# Fitting a minibinder to a helical histidine kinase domain

How can a small protein grip a helical surface where leucines and other greasy side chains lie beside charged ones? Such a site asks for both a fit in shape and a tolerable electrostatic environment. The target here is a signal transduction histidine kinase dimerisation/phosphoacceptor domain-containing protein from a Gemmatimonadaceae bacterium, and the binder has 93 residues.

Target sequence: MDQSSNRAKLAEVRHTLNNPLTALLTEAQLLQLEELPDEQKQSVDRIVELCRRTIDAVKQLDNILLTE

Starting binder: SKEDAEFIAKVLEAIEEGESLEEQVEILKEGGQEGRQALLDYALEMEENNPISLLIPPAIAILLVAVISGDEDSEEFKEMYEKVTSLLSEALQ

Co-folded model of the target and the binder:
Amino acid sequence: MDQSSNRAKLAEVRHTLNNPLTALLTEAQLLQLEELPDEQKQSVDRIVELCRRTIDAVKQLDNILLTE
Amino acid sequence: SKEDAEFIAKVLEAIEEGESLEEQVEILKEGGQEGRQALLDYALEMEENNPISLLIPPAIAILLVAVISGDEDSEEFKEMYEKVTSLLSEALQ
């Protein structure tokens, strides 16, 4: 019966990452409001995209385990 | 490029070895703007389909934000990074 152990481990991973990733997204969005050189502005926009994709990917990991 | 790939490999190795946020930020600074752009491209193109590939992009994101914001000494950023790298260390076992 490894499903309940894997579910608990996945829930721990998601819980552990969700708050840091949300805080990181907020920090990146605050950087978007600063006066940065154009190249850094473009990088920050792409970092915001990366944060959003990662948050979504962590949520989808939970879905993979639920299909068992 | 070959130089970009070698830089990315160096960063990934340091992440997997559990180097501190401050040490990793120094590595990212040594790579220059070109290296950091290549690292960002790598993270955005990574297929997140296993525990390792789910944890590498957030580690890279934390490092890149720390470089731009100058927050490598921030306890908040250190805690974020340690949480990600601790999970990565467990996944590598």
């Amino acid at each position: 019966m490894d499903q309940s152990s894997n579910r608990a481990k996945l829930a721990e991973v998601r819980h552990t990452l969700n708050n840091p990733l949300t805080a990181l997204l907020t920090e990146a969005q605050l950087l978007q409001l600063e006066e940065l050189p154009d190249e850094q502005k473009q990088s920050v926009d792409r970092i915001v995209e990366l944060c959003r994709r990662t948050i979504d990917a962590v949520k989808q990991l939970d879905n993979i385990l639920l299909t068992e | 490029s070959k130089e970009d790939a070698e830089f990315i490999a160096k960063v990934l190795e340091a992440i997997e070895e559990g180097e501190s946020l401050e040490e990793q930020v120094e590595i990212l600074k040594e790579g220059g703007q070109e290296g950091r752009q290549a690292l960002l491209d790598y993270a955005l193109e990574m297929e997140e389909n296993n525990p390792i590939s789910l944890l590498i992009p957030p580690a890279i994101a934390i490092l890149l934000v720390a470089v731009i914001s100058g927050d490598e000494d921030s306890e908040e950023f250190k805690e974020m990074y340690e949480k990600v790298t601790s999970l990565l260390s467990e996944a590598l076992q």

All structures and binding outcomes here come from computation, not measurement. Each round makes substitutions in the incumbent, the best design so far, and is judged against it.

## Round 1

What does L55S do in the binder's fourth helix? It brings a large predicted loss. Leu55 rests against target Leu17, whereas the serine variant cannot be placed reliably on the target. A small polar side chain probably leaves that hydrophobic neighbour poorly covered.

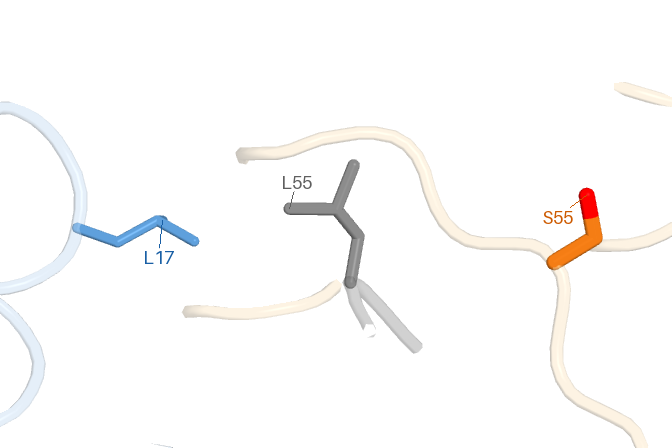
L55S beside target Leu17, with the variant laid onto the earlier pose, the old side chain gray, the new one orange and the target blue. Only one of the repeated predictions is pictured each time, with dashes for its possible hydrogen bonds; only those that persist from model to model count as bonds in the text.

## Round 2

How does L55G fare at the same position? It is expected to reduce affinity sharply, and the binding mode is again uncertain. Glycine offers target Leu17 no side chain and can loosen a helix. Both results suggest a need for nonpolar bulk here.

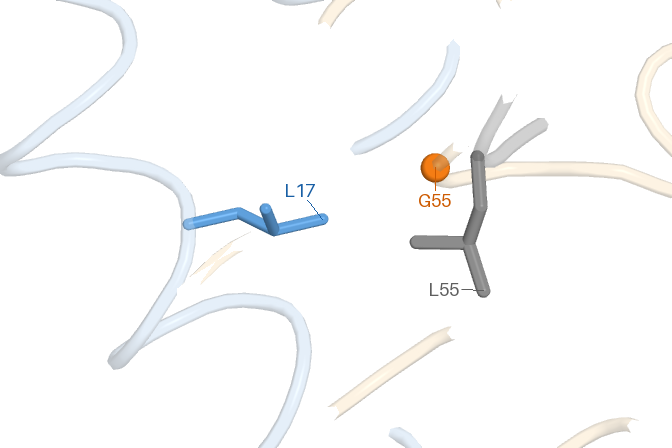
L55G with target Leu17.

## Round 3

What follows from L40Y in the third helix? The predicted loss is large. Binder Leu40 fits against target Ser43, Arg46 and Ile47, but tyrosine yields no dependable arrangement. Its rigid ring may be too bulky for this space.

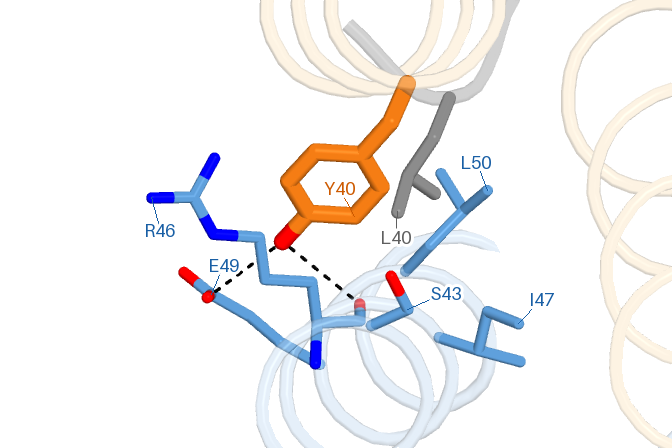
L40Y with target Ser43, Arg46, Ile47, Glu49 and Leu50.

## Round 4

How does the fourth helix take L54R? Predicted affinity falls steeply. Binder Leu54 touches target Ala57 and Leu61, neither of which can pair with a charge. With arginine the placement becomes unreliable, plausibly because burying a charge there is costly.

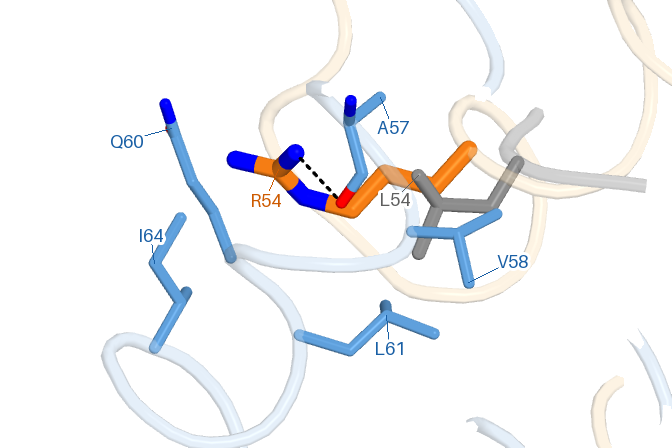
L54R with target Ala57, Val58, Gln60, Leu61 and Ile64.

## Round 5

What does I62Y/L64Y do to that helix? Together the substitutions give a large predicted loss and no trustworthy pose. In the incumbent, Ile62 meets target Leu24 and Leu64 meets target Ile47. Two aromatic rings may crowd these aliphatic contacts, though neither can be blamed individually.

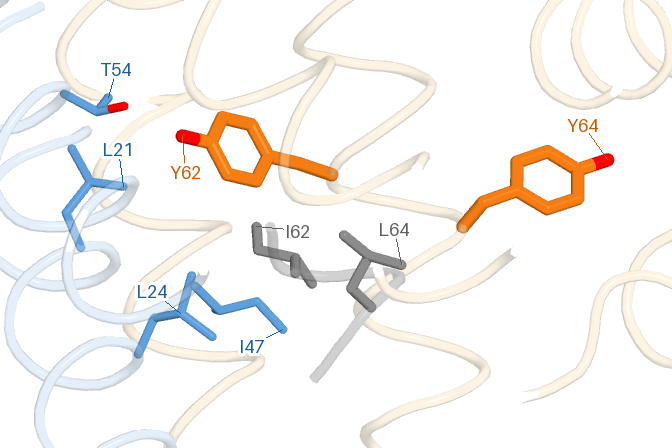
I62Y/L64Y laid onto the earlier pose, with target Leu21, Leu24, Ile47 and Thr54.

## Round 6

What happens with M46Q, in the loop after the third helix? It is expected to reduce affinity. Binder Met46 only grazes target Arg53, while Gln46 forms a backbone hydrogen bond to it. That looks helpful, so the contacts do not explain the loss.

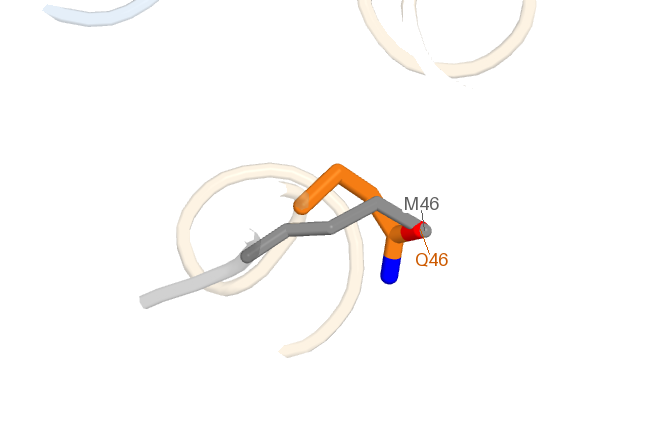
M46Q, with no target residue close enough to be drawn.

## Round 7

What comes of D71K, in the loop after the fourth helix? The predicted gain is large, and this design becomes the incumbent. Binder Asp71 lies near target Glu27, putting two negative charges together. Lys71 forms a salt bridge with that glutamate, so one substitution likely both removes repulsion and adds attraction.

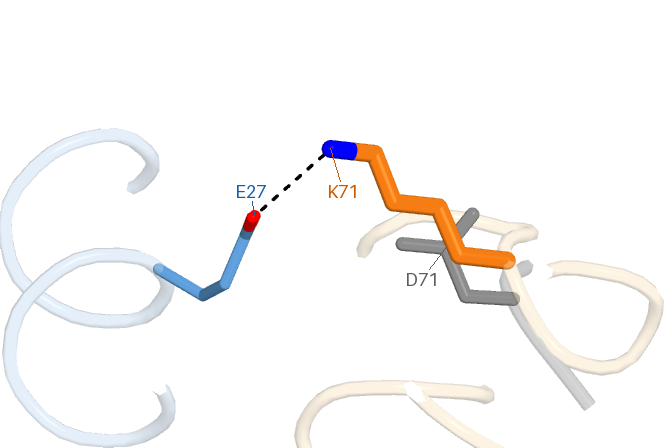
D71K with target Glu27.

## Round 8

How does F77N affect the fifth helix? It is expected to reduce affinity greatly, leaving the pose in doubt. Binder Phe77 lies against target Glu27. Even a charged residue has methylene groups for a ring to cover, and the smaller, polar asparagine probably cannot supply that packing.

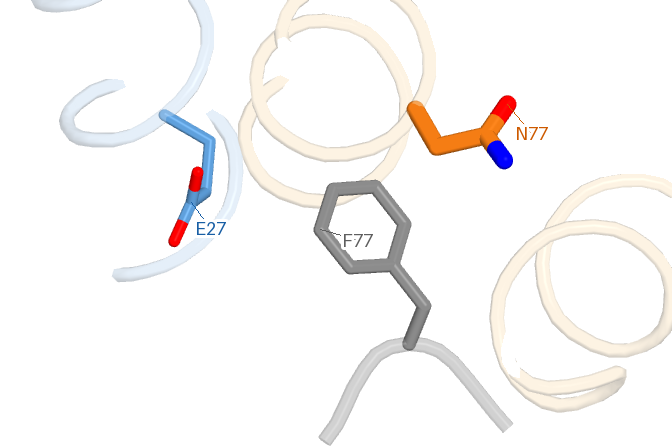
F77N laid onto the earlier pose, with target Glu27.

## Round 9

What is the effect of A61L in the fourth helix? The result is a predicted loss. Binder Ala61 lightly brushes target Leu24, Ile47 and Leu50, while Leu61 presses against Ile47, Leu50 and Cys51.

Elsewhere, binder Glu47 gains a salt bridge to target Arg53, but binder Ala43 and Leu44 lose backbone hydrogen bonds to that arginine, and Ala43 leaves target Leu50. The added bulk may gain local contact by disturbing the neighbouring helix.

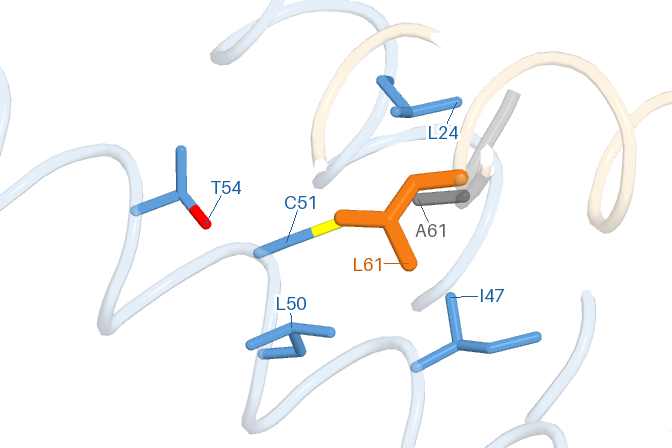
A61L with target Leu24, Ile47, Leu50, Cys51 and Thr54.

## Round 10

How does L40M compare with the incumbent? It is expected to reduce affinity. Methionine touches the same target residues as leucine, namely Ser43, Arg46 and Ile47, so the contacts offer no explanation. Given the tyrosine result too, leucine's compact, branched shape may matter.

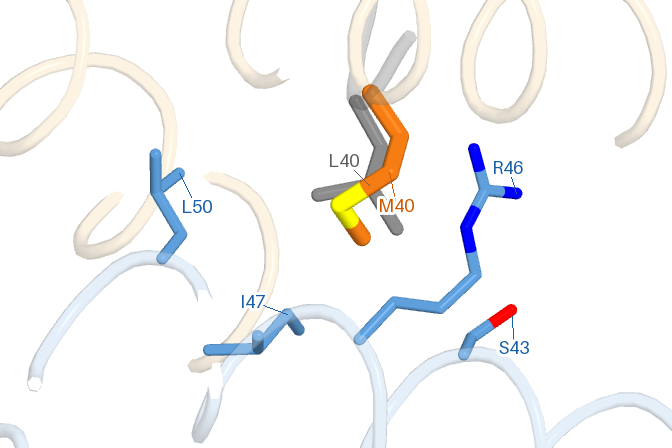
L40M with target Ser43, Arg46, Ile47 and Leu50.

## Round 11

What does the combination A61L/F77L give? It gives a large predicted loss. Binder Leu61 packs more extensively than alanine against target Leu24, Ile47 and Leu50, and reaches Cys51, but Leu77 fails to keep phenylalanine's contact with target Glu27. Binder Ala43, Leu44 and Leu54 also shed contacts. Since A61L alone costs less, losing the ring probably adds to the damage.

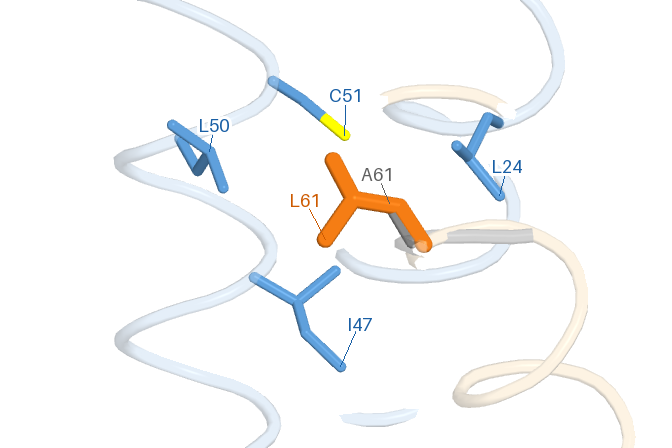
A61L with target Leu24, Ile47, Leu50 and Cys51.

## Round 12

What about Q33Y/A61P, spanning the third and fourth helices? Predicted affinity drops sharply. Binder Tyr33 keeps glutamine's packing against target Glu39 and adds hydrogen bonds to its backbone and to Ser43. Pro61 rests on target Leu50, which alanine only skims.

However, the binder shifts, and target Arg53 loses two backbone hydrogen bonds and its salt bridge with binder Glu48. Proline may distort the helix, but the two effects cannot be separated.

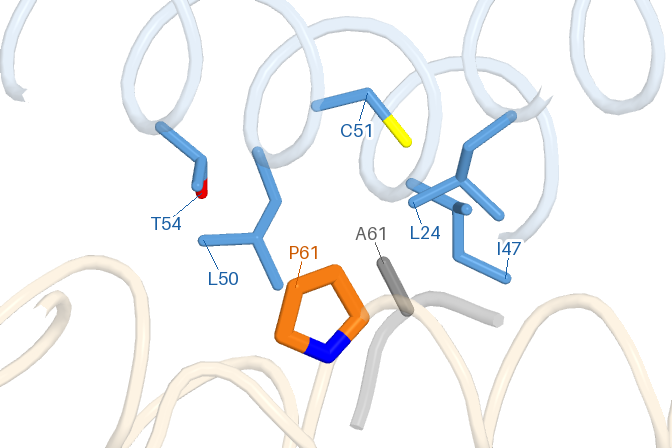
A61P with target Leu24, Ile47, Leu50, Cys51 and Thr54.

## Round 13

How does L55E/S69G perform in the fourth helix? The pair is expected to reduce affinity. Binder Glu55 gives up leucine's contact with target Leu17, and Gly69 scarcely reaches target Leu31, which serine packs against. Other contacts rearrange around target Arg53. Thinner packing at either position could be responsible.

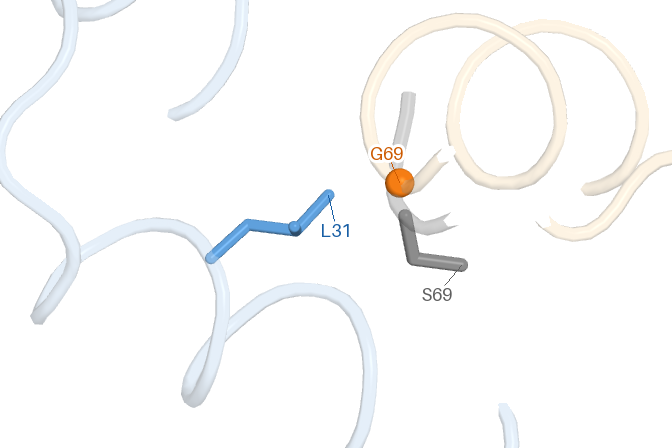
S69G with target Leu31.

## Round 14

What does L44E do in the third helix? It brings a predicted gain and is carried forward alongside D71K. Binder Leu44 packs against target Arg46 and Leu50. Glu44 trades the Leu50 contact for a salt bridge with Arg46, keeping the backbone hydrogen bond to target Arg53. Beside these arginines, a negative charge seems worth more than the lost hydrophobic contact.

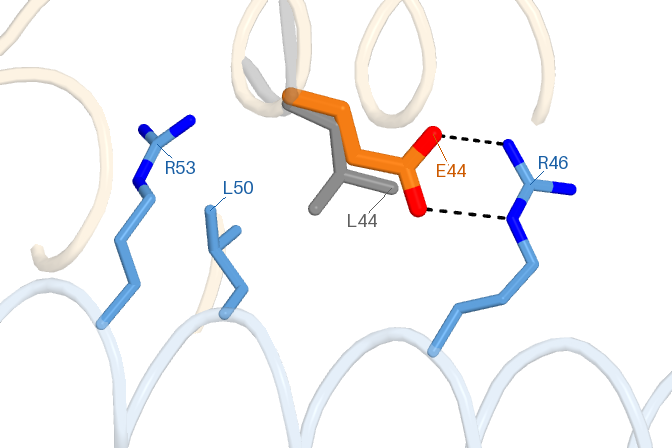
L44E with target Arg46, Leu50 and Arg53.

## Round 15

What difference does M46K make? Predicted affinity is essentially unchanged, so the incumbent stays. In the incumbent, Met46 now makes a backbone hydrogen bond to target Arg53, and lysine preserves it, with some contacts reshuffling around target Thr54 and Ala57. A backbone bond needs no particular side chain, although this leaves glutamine's earlier loss unexplained.

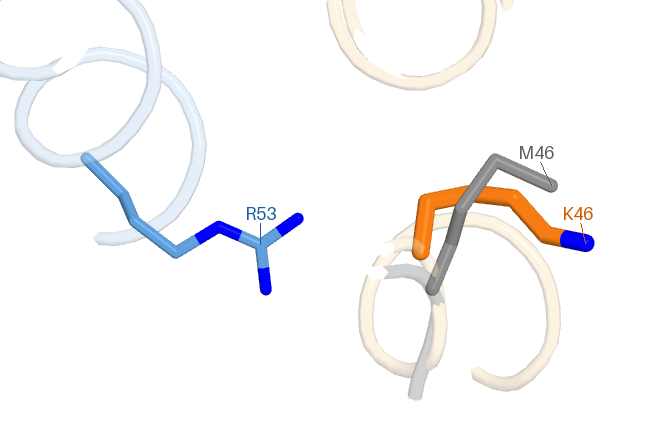
M46K with target Arg53.

## Round 16

What results from E48L/E90Q, in a loop and the fifth helix? The pair is expected to enhance affinity and joins the incumbent. Binder Leu48 gives up glutamate's salt bridge to target Arg53 and hydrogen bond to Thr54, but packs against both and against Ala57. Gln90 removes a negative charge near target Glu12 and only brushes that residue and Lys9.

Binder Ala91 and Gln93 also gain backbone hydrogen bonds to target Lys9, while Ala43 loses one to Arg53. Broader packing, reduced repulsion or both could account for the gain.

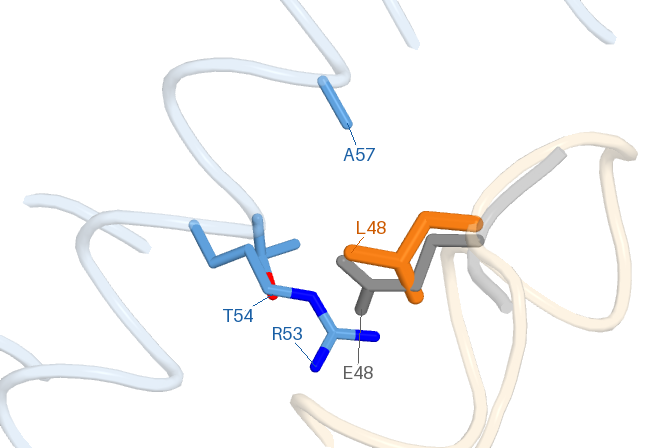
E48L with target Arg53, Thr54 and Ala57.

## The resulting design

The best design overall carries L44E/E48L/D71K/E90Q. It has a confidently modelled interface and shows a large predicted gain over the start.

Final binder: SKEDAEFIAKVLEAIEEGESLEEQVEILKEGGQEGRQALLDYAEEMELNNPISLLIPPAIAILLVAVISGKEDSEEFKEMYEKVTSLLSQALQ

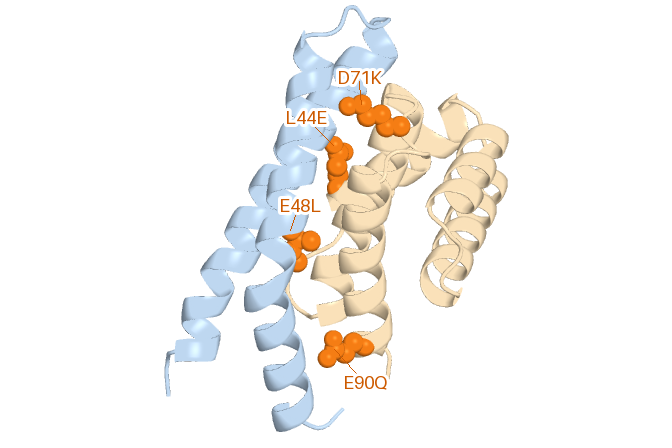
The whole final complex, with the target pale blue, the binder pale orange and side chains that differ from the start as orange spheres.

## What this target wants

The predictions favor an aliphatic centre on the binder. Leu40 meets target Ile47, Leu54 meets Ala57 and Leu61, and Leu55 meets Leu17. Binder Ile62 and Leu64, tested only together, cover target Leu24 and Ile47. Binder position 61 does best with a small alanine, and position 77 with phenylalanine against target Glu27.

Around that centre, they favor complementary charges: binder Lys71 opposite target Glu27, and binder Glu44 opposite target Arg46. Nonpolar Leu48 and neutral Gln90 are favored as a pair.

The predictions discourage shrinking or charging the central leucines, crowding them with tyrosines, enlarging Ala61, removing the Phe77 ring and placing aspartate at binder position 71. Extra local contacts do not guarantee a predicted gain, so each substitution needs judging across the whole interface.